# Side-chain replacements in a nanobody against a STAS domain-containing protein

The target was a STAS domain-containing protein from Desulfosarcina: MARNFRVCAKEIDKQSLALKLFGDFDASSACELIHVLTEIVQKYYKVVIDTDGLITINMFGLDVFHPRMNRLNKKRTNIEITGRFSDAFLEA

The starting binder was a nanobody, numbered sequentially along its chain: QVQLQESGGGLVQAGGSLRLSCAASGRTSDIFTMGWFRQAPGKEREFVAAISLLLGSTNYADSVKGRFTISRDNAKNTVYLQMNSLKPEDTAVYYCAASNFIYGFDDFEYWGQGTQVTVSS

All structures and binding effects described here were predicted by computation, and none was measured.

1. As for D30I, N100W and I102M, the binder ended up with far weaker predicted binding than the reference (the best design so far, initially the starting nanobody). In the reference, D30 of CDR1 hydrogen-bonded to the backbone of target E11. In CDR3, N100 and I102 paired backbone to backbone with target strand residues A9 and V7, and I102 also lay against target A9 and V36. The variant could not be placed reliably, so no single replacement could be blamed.

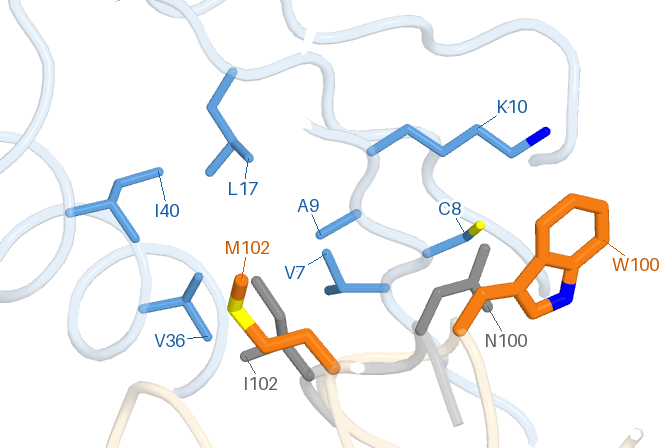
I102M and N100W near target V7, A9 and V36, with old side chains gray, new ones orange and target residues blue. Only one of the repeated predictions is pictured each time, with dashes for its possible hydrogen bonds; the description keeps to bonds found in a majority of the models.

2. In the presence of F101H, modelled binding appeared diminished. The binder's F101, in CDR3, had rested against target R6, V7, C8 and F22, whereas histidine reached only R6 and C8. Its polar ring was probably less suited to covering this partly nonpolar surface.

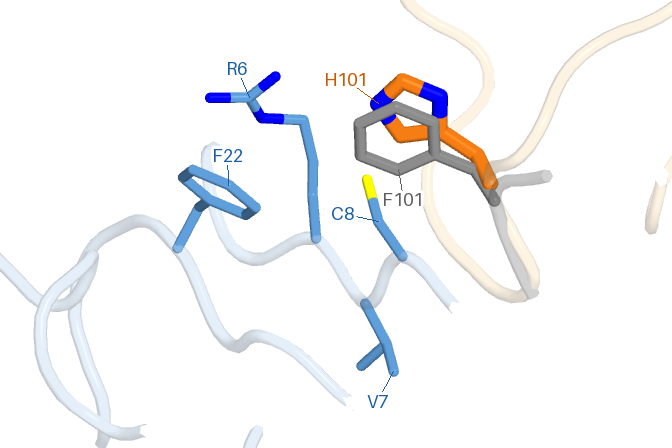
F101H beside target R6, V7, C8 and F22.

3. What L55F, Y103E and D106E produced was weaker predicted binding. In CDR2, F55 added target H35 to the leucine's contacts with the helix at V36 and E39. In CDR3, E103 kept the backbone bond to target V7 but lost F5 and brought a negative charge close to target E32, while E106 gave up the salt bridge to target R6. Either electrostatic change could have contributed.

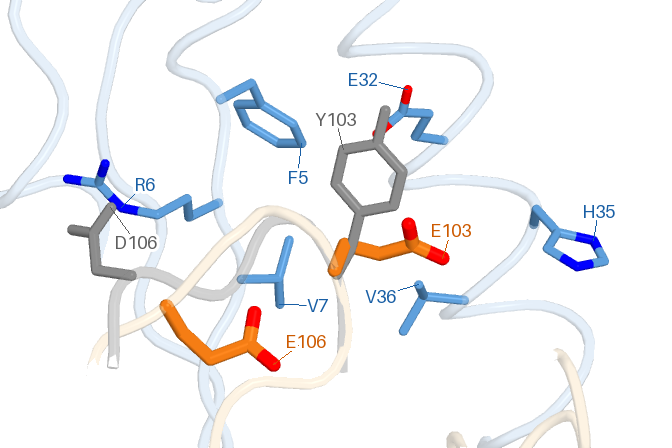
Y103E and D106E near target R6, V7 and E32.

4. Had G104R been made, binding would probably have been compromised, according to the prediction. This CDR3 glycine had only grazed target F5 and R6. Arginine hydrogen-bonded to the backbone of target R3 and F5, but placed its positive charge near target R6, and the binder's Y103 lost its backbone bond to V7. Repulsion and disturbed strand pairing apparently outweighed the new bonds.

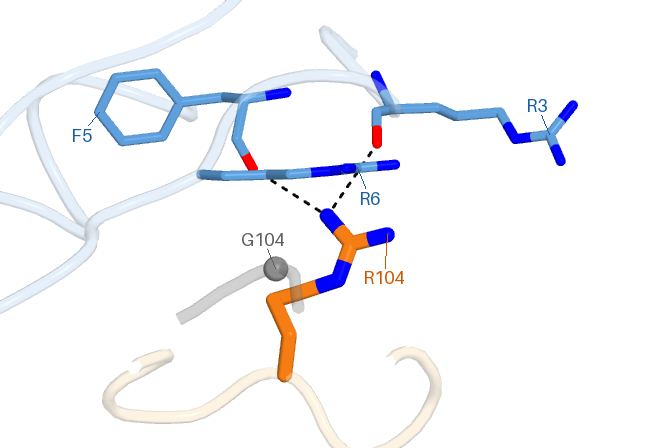
G104R beside target R3, F5 and R6.

5. As for F32L, I102R and Y103W, predicted binding ended up much worse, and no dependable pose emerged. The binder's F32, in CDR1, had touched target A9 and L17, while I102 and Y103 had both paired with the backbone of target V7. A charged arginine in place of an isoleucine seated against target A9 and V36 was a plausible liability, though it was not tested alone.

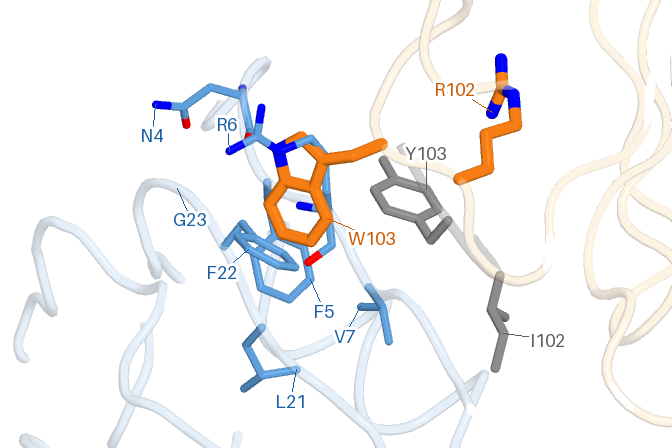
Y103W and I102R overlaid on the reference pose, near target F5, R6 and V7.

6. In the presence of Y103L, computed binding appeared enhanced, and this variant became the reference. Leucine preserved the backbone bond to target V7 and the contacts with V7 and E32, while exchanging target F5 for V36. A compact aliphatic side chain seemed to fit between the target's strand and helix better than the tyrosine ring had.

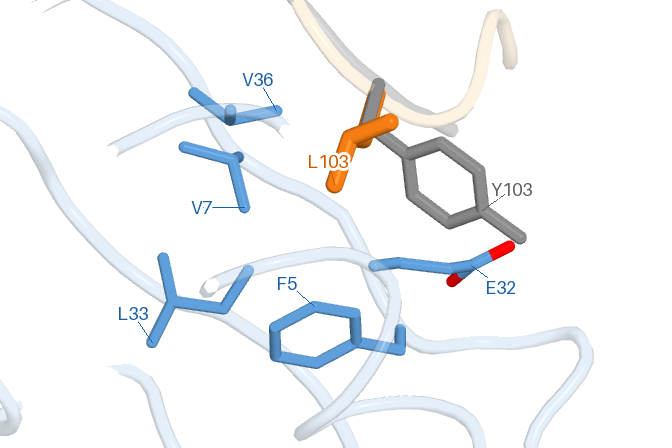
Y103L among target F5, V7, E32 and V36.

7. What S29A, F32N and F101R produced was far weaker predicted binding. In CDR1, A29 lost the serine's contact with target E11, and N32 gained a hydrogen bond to the backbone of target A9 but no longer reached L17. R101 lost target C8 and F22 and stood near the like-charged R6. Removing two hydrophobic rings while adding repulsion offered a likely, though collective, explanation.

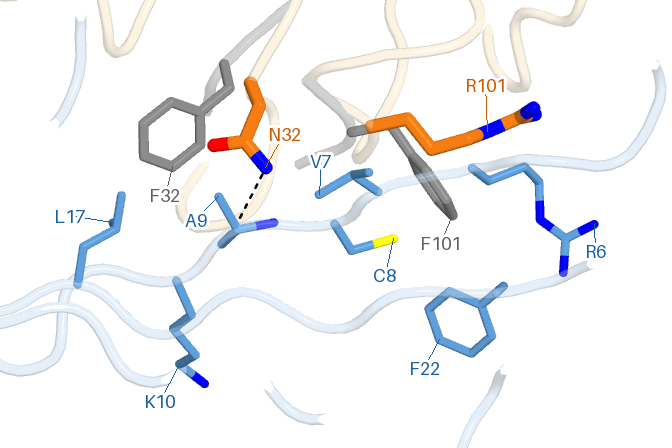
F101R and F32N near target R6, C8, A9 and L17.

8. Had L54N, L103R and G104W been made, binding would have been severely compromised, by the computed estimate. The binder's L54, in CDR2, had lain along target helix residues E39, I40 and K43, and L103 against target V7, E32 and V36. Both leucines became polar, and a bulky ring replaced glycine. Without a trustworthy pose, their separate effects remained unknown.

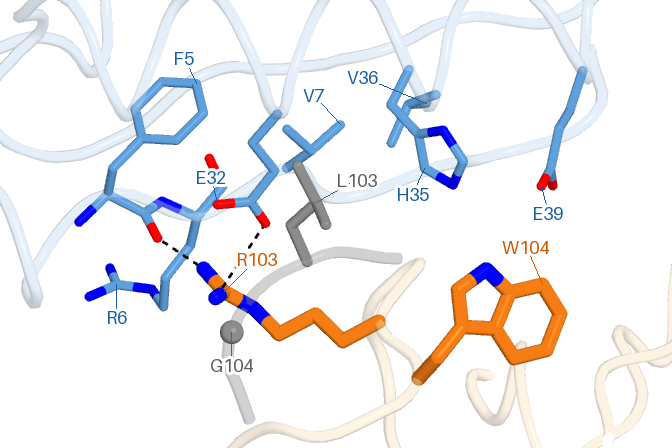
L103R and G104W near target R6, V7, E32 and V36.

9. As for F101I, the binder was predicted to bind about as well as before, and the reference stood. Isoleucine retained only target R6 of the ring's former partners, while the binder's I102 gained contact with V7. Since histidine had kept more of those partners yet fared worse, hydrophobic character may have mattered more here than the extent of contact.

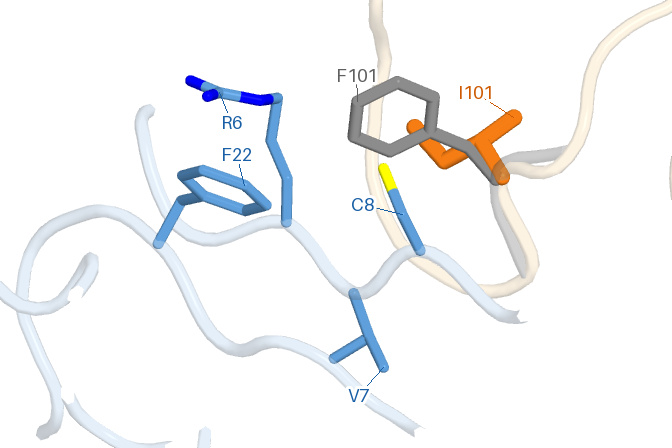
F101I beside target R6, V7, C8 and F22.

10. In the presence of D30N, modelled binding appeared unaffected, and the replacement was not retained. Asparagine preserved the hydrogen bond to the backbone of target E11 and touched K10, while the binder's S29 lost contact with E11. The bond evidently did not require a negative charge.

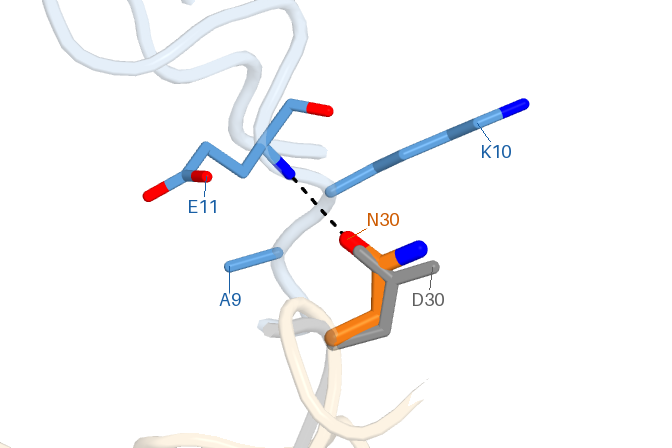
D30N beside target K10 and E11.

11. What D30N, L55P and L103F produced was much weaker predicted binding. N30 behaved as it had alone. P55 kept target H35 and E39 but lost V36, whereas F103 retained the leucine's contacts and added target M1. Because D30N alone had been neutral, suspicion fell on the other two: proline could have constrained CDR2, or the ring could have crowded the space between the target's strand and helix.

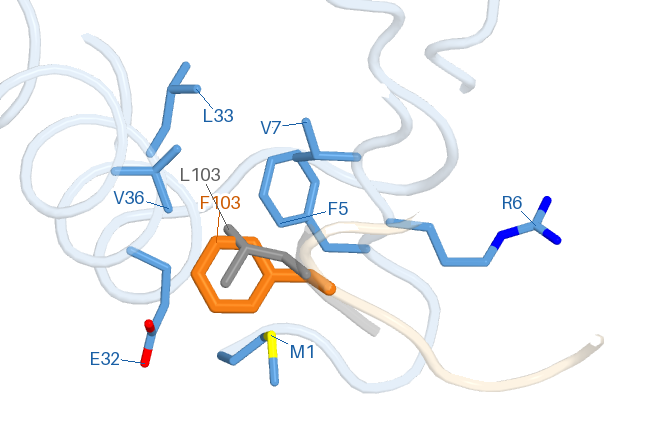
L103F among target M1, V7, E32 and V36.

12. Had N100D been made, the calculation suggested, binding would have been compromised. The backbone bond to target A9 survived, but the binder's I102 shifted its packing from target V36 to V7. The added charge may have been unwelcome beside the paired strands, although the contacts gave no clear cause.

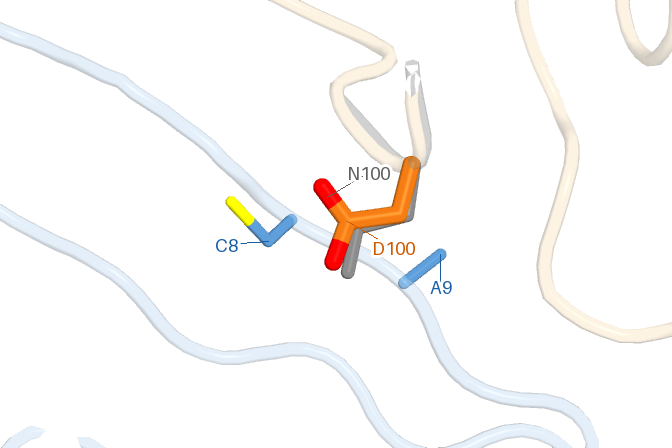
N100D beside target C8 and A9.

13. As for N100V, predicted binding also ended up worse. Valine likewise kept the backbone bond to target A9, while the binder's L55 lost target V36. With both a charged and a nonpolar substitute disfavored, the asparagine side chain perhaps helped to shape CDR3 in a way that target contacts did not reveal.

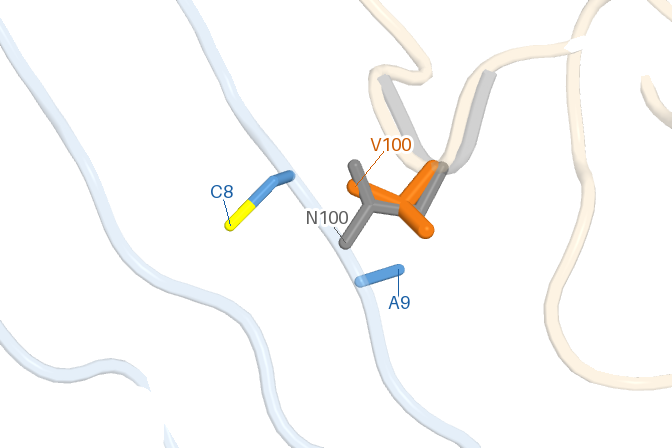
N100V beside target C8 and A9.

14. In the presence of L54I, N100A and F101Y, computed binding appeared diminished. I54 left target E39 and I40, instead touching Y44 and hydrogen-bonding through its backbone to K43. A100 maintained the pairing with target A9, and Y101 lost target V7 and F22. The result agreed with a preference for asparagine at binder position 100, but did not isolate it.

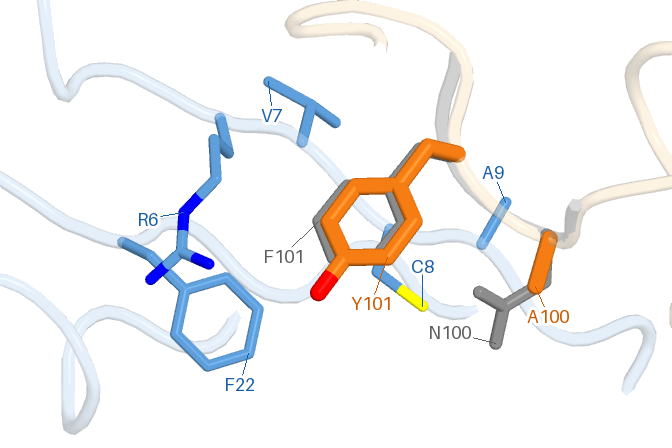
F101Y and N100A near target R6, C8, A9 and F22.

15. What L55F produced on its own was weaker predicted binding. Leucine had touched target H35, V36 and E39, whereas phenylalanine met only E39. The binder also lost the contact of I102 with target V36 and the bond from D30 to target E11, despite gaining contacts with K10 and V7. The larger ring seemed to unsettle the binder's seating on the helix.

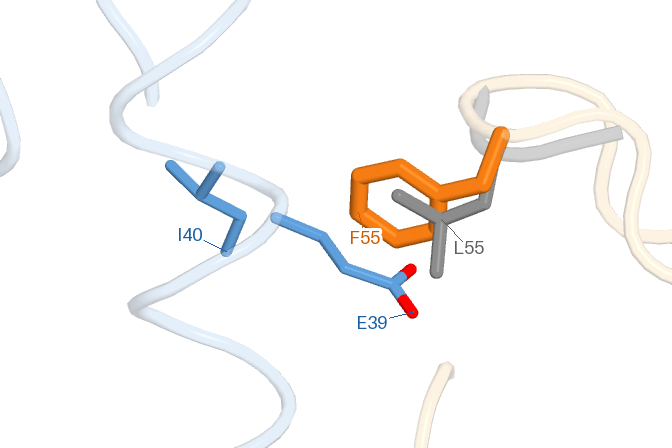
L55F near target E39 and I40, with the earlier binder superposed on the variant's pose.

16. Had R27Q, F101K and I102Y been made, binding would probably have been greatly compromised, and the prediction yielded no credible pose. R27, in CDR1, had merely brushed target K10. Lysine could have been repelled by target R6, and tyrosine could have been too large for the isoleucine's place against target A9 and V36, but both explanations remained conjecture.

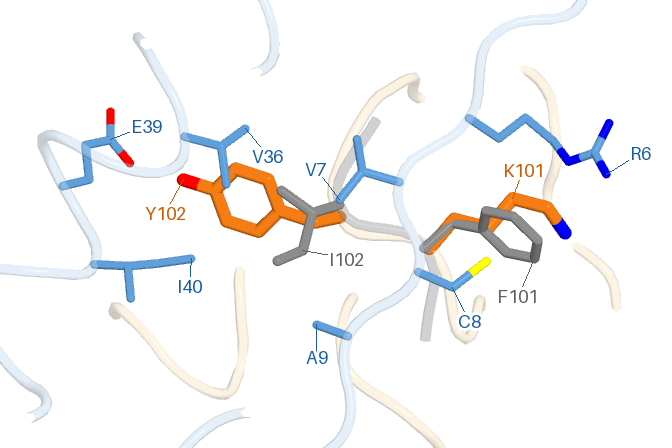
I102Y and F101K near target R6, A9 and V36.

17. As for D30N, S99N and F101I, the binder ended up with better predicted binding, and all three passed into the new reference. N30 touched target K10 and kept the backbone bond to E11, while I101 rested on target C8 alone. Position 99, in CDR3, made no persistent target contact with either side chain. D30N and F101I had each been neutral, so the gain could have come from S99N or from the combination; the contacts did not explain it.

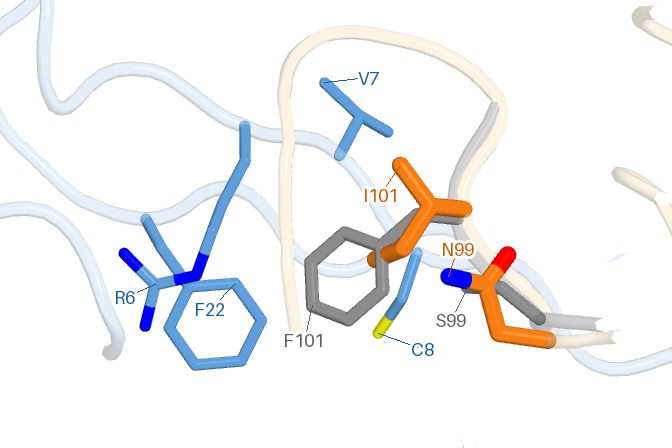
F101I and S99N, with target R6, V7, C8 and F22.

18. In the presence of F32W, modelled binding appeared enhanced, and the variant became the reference. Tryptophan stayed against target A9 but lost L17. Meanwhile, the binder's L54 gained target V36 and E39 while releasing K43, and L103 reached target M1. The larger ring may have acted indirectly, adjusting how the other loops met the target.

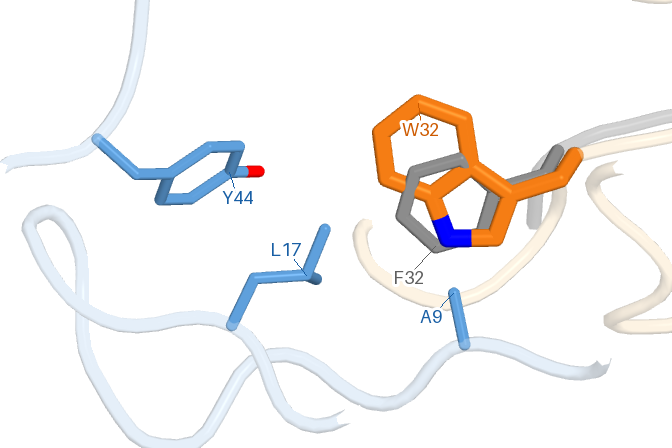
F32W near target A9, L17 and Y44.

The best design carried D30N, F32W, S99N, F101I and Y103L. Its interface was modelled with confidence, and it was predicted to bind far better than the starting nanobody.

Its sequence was: QVQLQESGGGLVQAGGSLRLSCAASGRTSNIWTMGWFRQAPGKEREFVAAISLLLGSTNYADSVKGRFTISRDNAKNTVYLQMNSLKPEDTAVYYCAANNIILGFDDFEYWGQGTQVTVSS

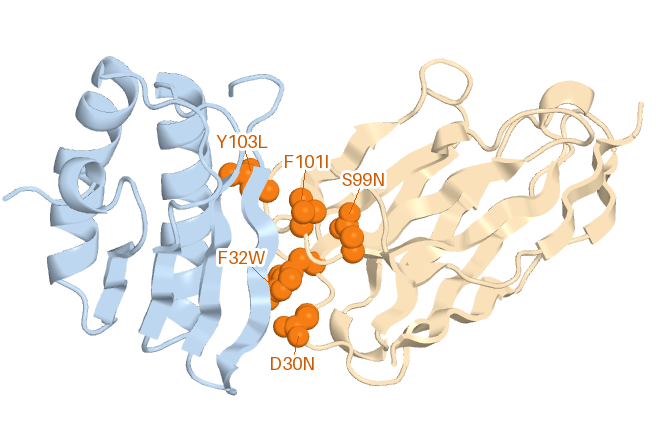
The final complex, with the target pale blue, the binder pale orange and the side chains that differ from the start shown as orange spheres.

Overall, the predictions favored a binder whose CDR3 paired with the target's strand, through the backbone of N100 to A9 and of I102 and L103 to V7. They preferred asparagine at binder position 100, a hydrophobic phenylalanine or isoleucine at 101, and leucine at 103, which joined I102 in reaching target V36. In CDR1, tryptophan at 32 was favored over phenylalanine against target A9, and either aspartate or asparagine at 30 supplied the bond to target E11. The binder's L54 and L55 covered the target's helix, and D106 paired with target R6, although I102, L54 and D106 were never varied alone.

The predictions disfavored histidine at binder position 101, phenylalanine at 55, aspartate or valine at 100, and arginine in place of G104. More tentatively, they argued against positive charge near target R6, negative charge near target E32, and replacing several of the binder's hydrophobic contact residues with polar ones at once.